# Mutating a nanobody against a DUF503 domain-containing protein

The target is a DUF503 domain-containing protein from unclassified Armatimonadota.

Target sequence: MVIGLCTVELHLLESFSLKDKRRVLQSLMMRIRNRYNVSVTEVDHQNDWTRATVGIACVCTTSRLATQTLNHIINLIEHEPRVMIEDCSVEML

Starting nanobody, numbered sequentially along the chain: QVQLVESGGGLVQAGGSLRLSCAASGSDSPPRYMGWYRQAPGKQRELVAAITRKMRTKYADSVKGRFTLSRDNAKNTVYLQMNSLKPEDTAVYYCNVYYDEPYWGQGTQVTVSS

This is the structural model for those sequences.
């Protein structure tokens, strides 16, 4: 059993308020939850309307499957036009 | 205090090219993000392109394949190479940089005649 953890630093490209940011993040995180069996939440910069740190965790049987799942999610985020990945990290626990 | 110097706008015929530049000064570190937005008369400001310190880029669908964004980290300068220009690209182009908050240029007019 492994836990895959992905930490993603995001910039909100068209956010002009905390309300705008939260709308975008809620939409993105809901799409992730609906498509993948993972935990996803904003873990830092909650009061910054142009930034977000999102944590994503999955429980998998192997590191290969965990990495594959997290890479698919990173790709989904990369294709979201309203955000831009500043940095991301993946680790196996 | 961060200051932005924009240049490279003007009038060009359809199919032509322009190169916009924006230099950020007044800070010891490079911006987290640099990019360009545009606003045509009567329309909302829209993203054209943005680039991170690590050279990750994002482009609006309407400019993908025609515009290329690059940055020079030594000069804190962002460049937008605009090729195959169309009348629809006519707008005021605004430089945007982020450190911990956004900074905006005064805007430069780009006019594409048919």
């Amino acid at each position: 059993m492994v836990i895959g953890l992905c930490t993603v630093e995001l910039h909100l490209l068209e956010s002009f308020s905390l309300k705008d940011k939260r709308r975008v993040l809620q939409s993105l995180m809901m799409r992730i939850r609906n498509r993948y069996n993972v935990s996803v939440t904003e873990v830092d910069h909650q009061n910054d309307w142009t930034r977000a740190t999102v944590g994503i965790a999955c429980v998998c049987t192997t590191s290969r499957l965990a990495t594959q799942t997290l890479n698919h999610i990173i790709n989904l985020i990369e294709h979201e036009p309203r955000v831009m990945i500043e940095d991301c990290s993946v680790e196996m626990l | 205090q961060v200051q932005l110097v924009e240049s490279g706008g003007g009038l060009v015929q359809a199919g032509g090219s322009l190169r916009l530049s924006c230099a950020a000064s007044g800070s010891d570190s490079p911006p987290r993000y640099m990019g360009w937005y545009r606003q045509a008369p009567g329309k909302q400001r829209e993203l054209v392109a943005a680039i991170t310190r690590k050279m990750r880029t994002k482009y609006a669908d309407s400019v993908k394949g025609r515009f290329t964004l690059s940055r020079d980290n030594a000069k804190n300068t962002v460049y937008l190479q605009m090729n195959s220009l169309k009348p629809e690209d006519t707008a005021v182009y605004y430089c945007n940089v982020y450190y911990d908050e956004p900074y905006w240029g005064q805007g430069t007019q780009v006019t594409v005649s048919s």

Every structure and binding outcome described here is a computational prediction, not a measurement.

1. The CDR1 mutations P31->V and Y33->L in the binder are predicted to strengthen binding. Leucine packs against target H11 and M84 as tyrosine did, so these contacts do not seem to need a ring. Position 31 makes no steady contact in either form, while binder R32 gains packing against target E86. The share of each mutation is unknown, and both enter the working design.

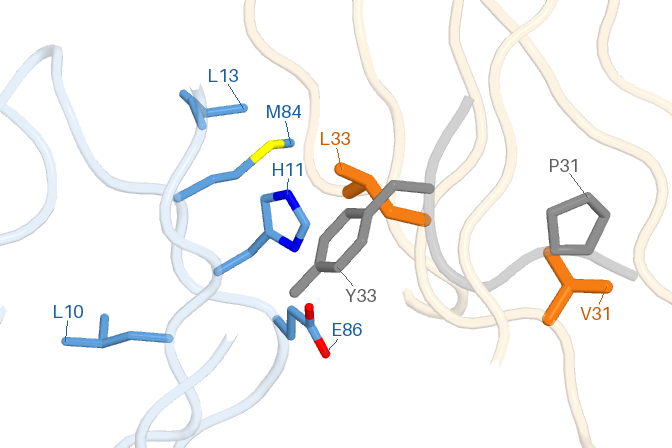
Y33->L and P31->V near target H11, M84 and E86, with old side chains gray, new ones orange and target residues blue. In every panel, a dashed line is a polar contact in that particular model; the text counts only contacts that most of the models share.

2. In the modelled complex, the combination S29->G, R56->S and E101->G enhances affinity. Positions 29 and 101 have no steady contact before or after. At 56, in CDR2, serine gives up a salt bridge to target E78 and packing on I85, and only grazes M84. Binder R53 takes over from R32 in a salt bridge to target E86, which also gains a hydrogen bond from the L33 backbone. The bridge to E78 thus appears dispensable. All three mutations are carried forward.

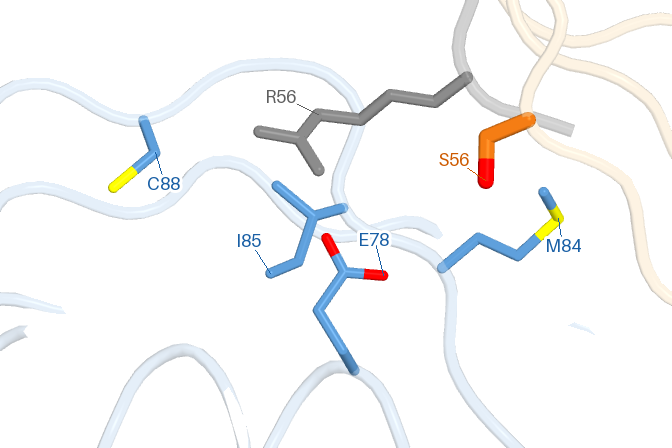
R56->S beside target E78, M84 and I85.

3. For the L33->D, Y98->N variant, predicted affinity declines. Aspartate hydrogen-bonds to target H11 but loses the packing on M84 and brings a negative charge close to E86. In CDR3, Y98 had packed on target H11, D48 and R51 and hydrogen-bonded to D48; asparagine only brushes H11. Charge repulsion and lost packing may both contribute. The working design is unchanged.

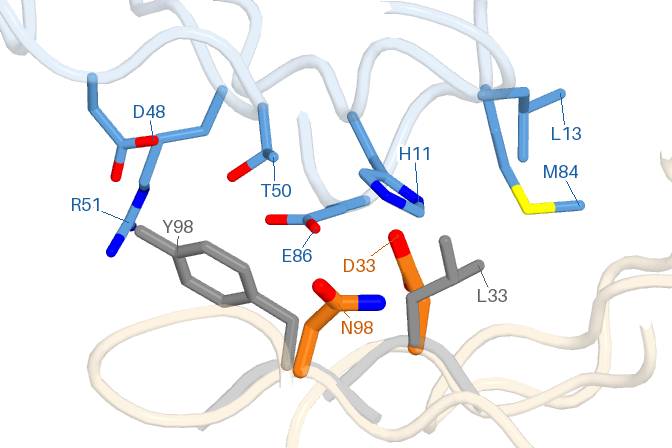
L33->D and Y98->N with target H11, D48, R51, M84 and E86.

4. The CDR2 mutations A50->W and T57->W are predicted to weaken binding greatly. Both original residues lightly touch target M84, and A50 also grazes L13. The variant has no reliable placement on the target, so its contacts cannot be read. Two large indole rings may simply not fit here, and neither is kept.

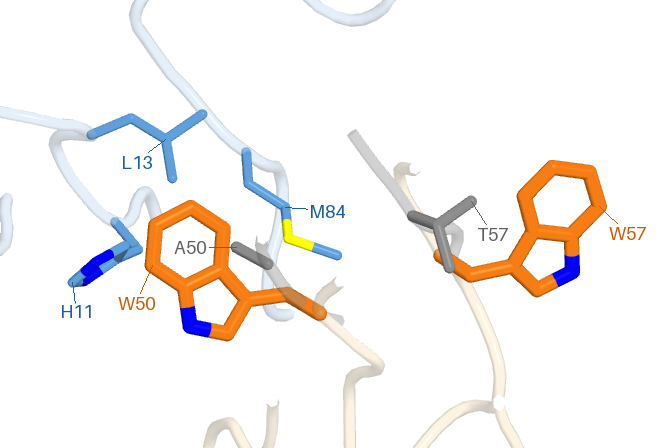
A50->W and T57->W near target H11, L13 and M84.

5. For the binder in complex with the target, T52->Y with S56->G is a strongly affinity-reducing change in the prediction. T52 had packed against target M84 and S56 had skimmed it, but the variant yields no dependable complex. Tyrosine could crowd the methionine, or glycine could loosen CDR2. Both mutations are dropped.

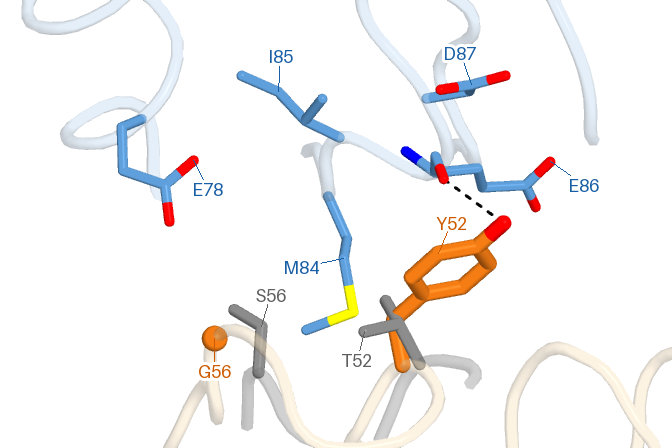
T52->Y and S56->G near target M84, I85 and E86.

6. With R32->N, L33->M and R53->K, computed affinity falls steeply. Asparagine hydrogen-bonds to target E86 and removes a positive charge from near target R51. Methionine retains the packing on H11 and M84 but not the backbone hydrogen bond to E86. Lysine, though still positive, does not reproduce the R53 salt bridge. Leaving E86 without a charged partner is one possible cost, and the variant is set aside.

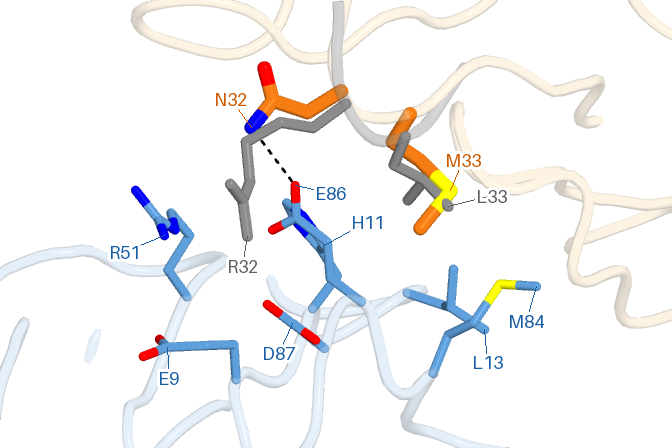
L33->M and R32->N with target H11, R51, M84 and E86.

7. The CDR2 pair R53->L and S56->M is expected to weaken binding greatly. Methionine reaches target I85, while leucine loses the salt bridge to E86, which binder R32 picks up. Hydrogen bonds also disappear between binder L33 and target E86, binder Y37 and the target L13 backbone, and binder Y98 and target D48. These scattered losses suggest a shifted fit that the new packing does not repay. The working design stands.

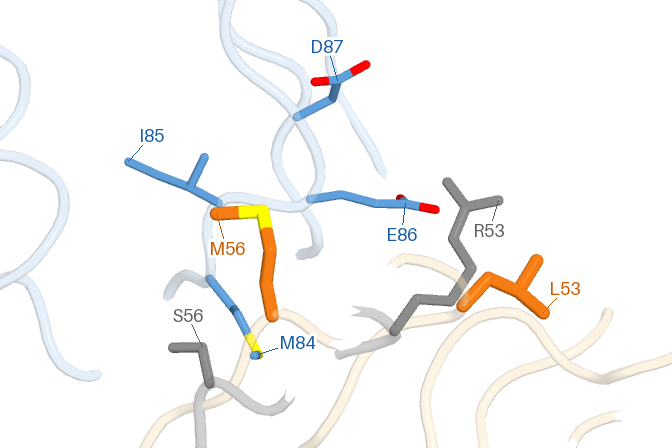
S56->M and R53->L near target M84, I85, E86 and D87.

8. In the modelled complex, L33->F with T52->G reduces affinity sharply. Phenylalanine packs on target H11, M84 and E86 but lacks leucine's backbone hydrogen bond. Glycine, with no side chain, surrenders most of threonine's contact with M84. Poorer coverage of that hydrophobic residue is a plausible cause, although the ring may also contribute. Neither mutation is retained.

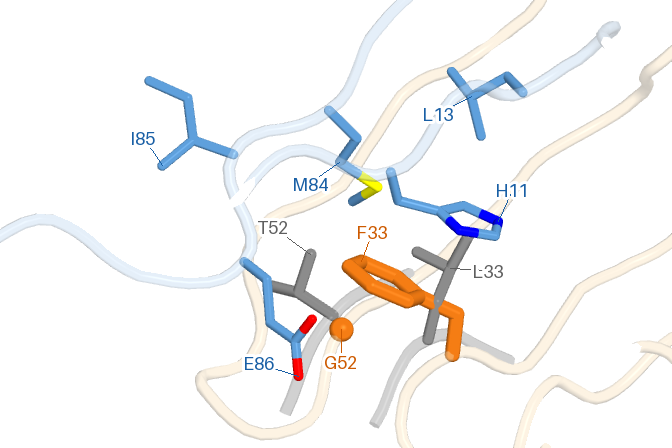
L33->F and T52->G with target H11, M84 and E86.

9. For the L33->Q, T57->I, Y98->W variant, predicted affinity declines greatly, and no convincing binding arrangement emerges. L33 and Y98 had both packed on target H11, and T57 had grazed M84. Added polarity at 33 and added bulk at 98 might disturb the fit around the histidine, but this is conjecture. The working design stays as it is.

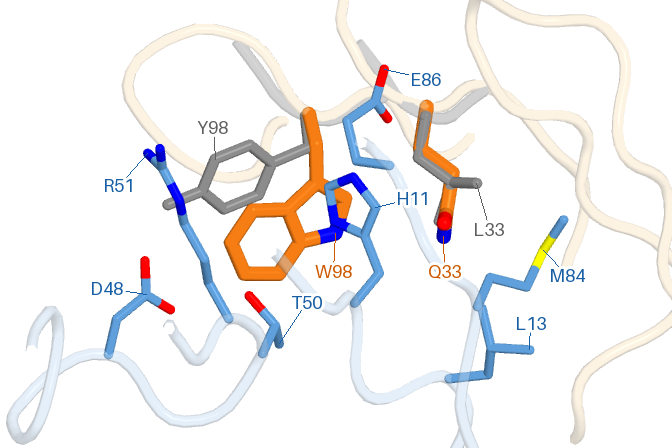
Y98->W and L33->Q laid onto the working design's pose, near target H11, D48, R51 and M84.

10. R53->H and S56->I in the binder's CDR2 are predicted to weaken binding greatly. Histidine makes no steady contact, and binder R32 replaces R53 in the salt bridge to target E86. Isoleucine skims the target strand from M84 to D87 without packing firmly, and the L33 backbone hydrogen bond is lost. As in trial 7, a larger hydrophobic residue at 56 accompanies the loss of R53, so their effects cannot be separated. Both are discarded.

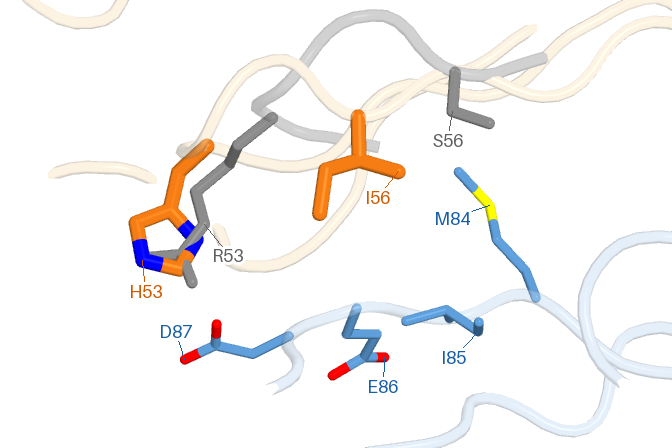
S56->I and R53->H along target M84, I85, E86 and D87.

11. The combination S56->W, K58->F and Y98->D is computed to be strongly affinity-reducing, with no trustworthy placement on the target. K58 in CDR2 had packed on target L13, P81 and M84 while hydrogen-bonding to the backbone of E80 and V83, bonds that a phenylalanine side chain cannot make. Aspartate at 98 could also repel target D48, and tryptophan adds bulk where serine just touched M84. None is adopted.

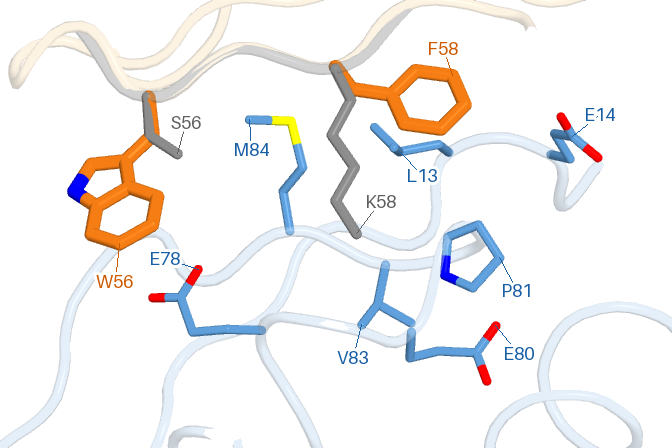
K58->F and S56->W laid onto the working design's pose, near target L13, E80, P81, V83 and M84.

12. With Y98->S and P102->L in CDR3, modelled affinity declines. Leucine packs on target W49 and T50, where proline had only brushed T50. Serine, however, loses the tyrosine's contacts with D48 and R51 and scarcely reaches H11. Binder K58 also loses packing on target L13 and P81, and the L33 backbone hydrogen bond goes. The local gain apparently fails to offset these losses, and the working design is unchanged.

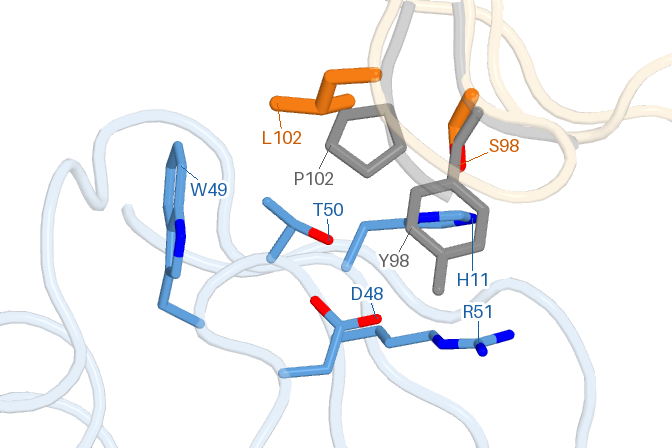
Y98->S and P102->L with target H11, D48, W49, T50 and R51.

13. The CDR2 mutations I51->R and S56->T are predicted to weaken binding greatly. Position 51 only grazes target M84 in either form, and threonine packs on it more closely than serine. Target E86, however, loses its contacts with binder R32, L33 and R53. Isoleucine at 51 usually points into a nanobody's core, so a charge there may distort the loop. The variant is not kept.

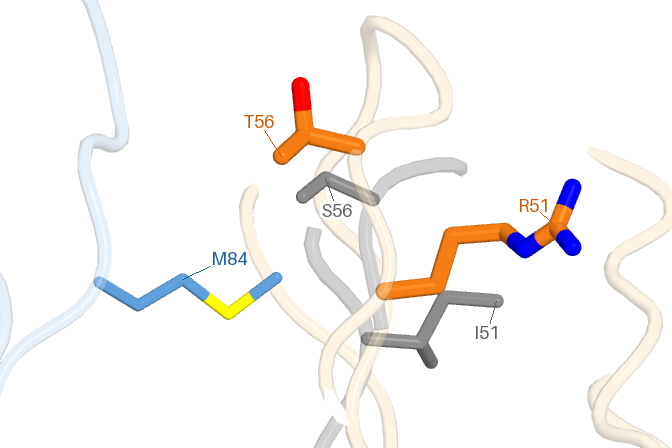
S56->T and I51->R beside target M84.

14. In the modelled complex, L33->I with Y98->S is roughly affinity-neutral. Isoleucine packs on target H11 and E86 rather than H11 and M84, and serine again barely reaches H11. Binder R32 takes over the E86 salt bridge from R53, and K58 gains a hydrogen bond to the target E78 backbone. Y98 is therefore not indispensable, perhaps because these changes compensate. The working design keeps L33 and Y98.

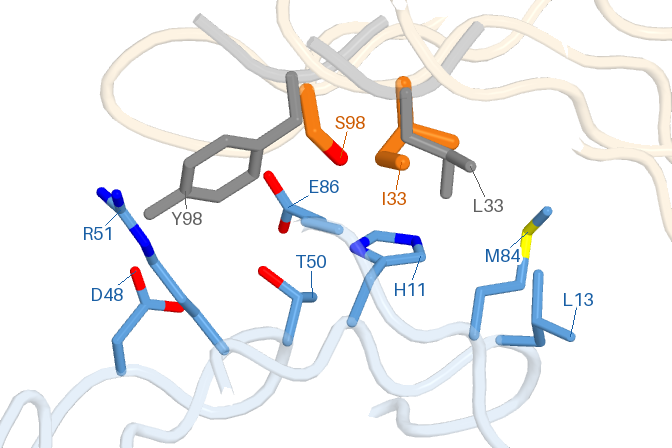
L33->I and Y98->S with target H11, D48, R51, M84 and E86.

15. For the K54->H, K58->S, Y98->W variant, predicted affinity drops sharply, and the complex cannot be modelled with confidence. Mostly uncharged histidine is a poor substitute for K54 in its salt bridge with target D87. Serine is probably too short to reach the target backbone at E80 and V83, and tryptophan enlarges the ring against H11. Any of these could be responsible, and none is carried forward.

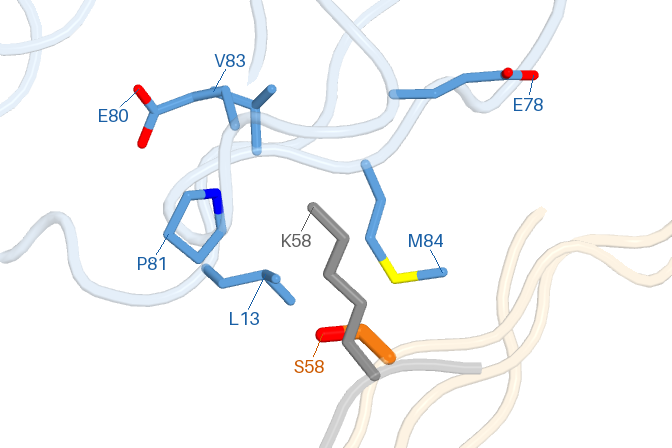
K58->S near target L13, E80, P81, V83 and M84.

16. P30->I and L33->V in the binder's CDR1 are predicted to strengthen binding. Position 30 has no steady contact either way. Valine, like isoleucine in trial 14, packs on target H11 and E86, and binder R32 again replaces R53 in the salt bridge while packing on target R51. Framework Y37 trades its hydrogen bond to the target L13 backbone for contact with E14. A compact, branched residue may suit position 33, though removing the proline could matter too. Both mutations join the working design.

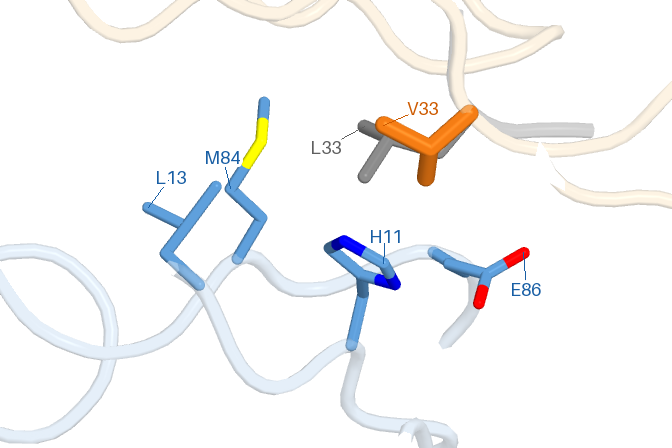
L33->V with target H11, L13, M84 and E86.

17. The pair R53->L and G101->E is modelled as an affinity-reducing change. Neither position, in CDR2 and CDR3 respectively, steadily touches the target before or after, so contacts do not explain the result. The working design retains R53 and G101.

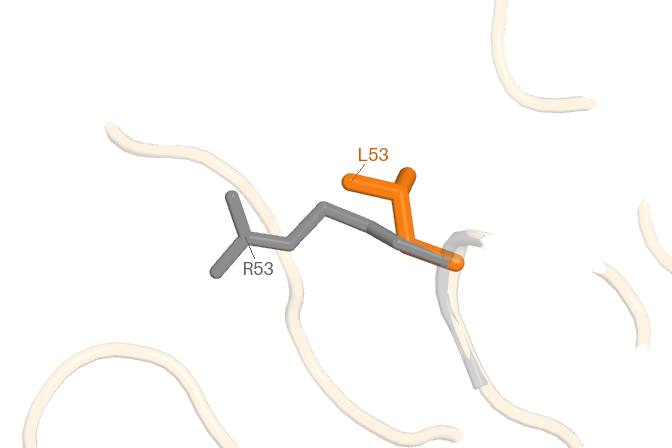
R53->L, with no target residue close enough to be drawn.

18. With R32->Y, V33->P and I51->W, predicted affinity declines greatly, and no reliable complex is obtained. Tyrosine cannot form the R32 salt bridge to target E86, and proline constrains the backbone where valine packed on H11 and E86. Tryptophan at 51, which had only grazed target M84, may crowd the binder's own core. All three are dropped.

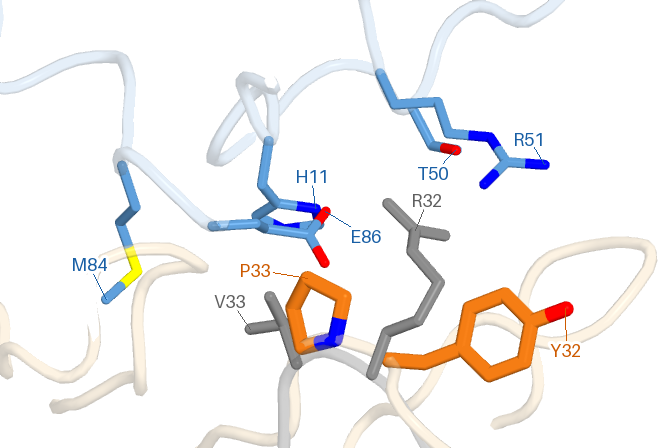
R32->Y and V33->P laid onto the working design's pose, near target H11, R51, M84 and E86.

The best design overall is the one from trial 16, carrying S29->G, P30->I, P31->V, Y33->V, R56->S and E101->G. It is predicted to bind far better than the start, with a confidently modelled interface.

Final sequence: QVQLVESGGGLVQAGGSLRLSCAASGSDGIVRVMGWYRQAPGKQRELVAAITRKMSTKYADSVKGRFTLSRDNAKNTVYLQMNSLKPEDTAVYYCNVYYDGPYWGQGTQVTVSS

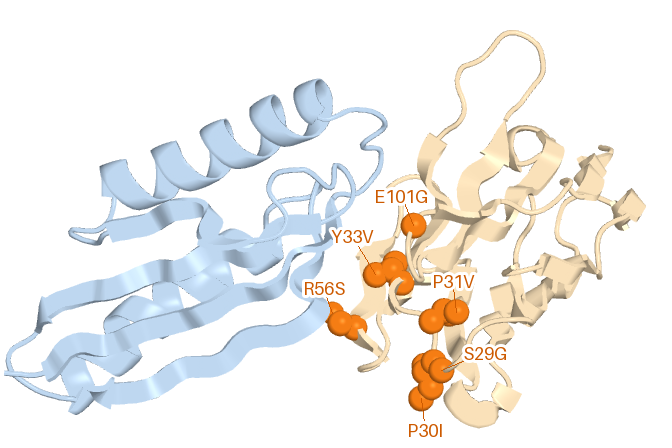
The whole final complex, with the target pale blue, the binder pale orange and side chains that differ from the start as orange spheres.

The predictions favor a binder that covers target H11, L13 and M84 with closely fitting side chains and meets E86 and D87 with positive charges. Position 33 does best with a compact hydrophobic residue against target H11 and E86, while small A50 and T52 pack on target M84. Binder R32 pairs with target E86 despite lying near target R51, and K54 pairs with target D87. The long K58 side chain packs on target L13 and M84 and hydrogen-bonds to the backbone of E78, E80 and V83. Framework Y37 and L47 hold the target's L13 and E14 loop, and Y98 adds useful but apparently replaceable packing on target H11 and T50. Serine suffices at binder position 56, and R53 and G101 are best retained although they make no steady contact.

The predictions disfavor bulky aromatics at binder positions 50 to 52 and 56 to 58, glycine at 52, a charge at 51, an acid at 33 and the loss of R32, K54 or K58. Since every trial combines mutations, these preferences are inferences about groups of changes rather than established effects of single residues.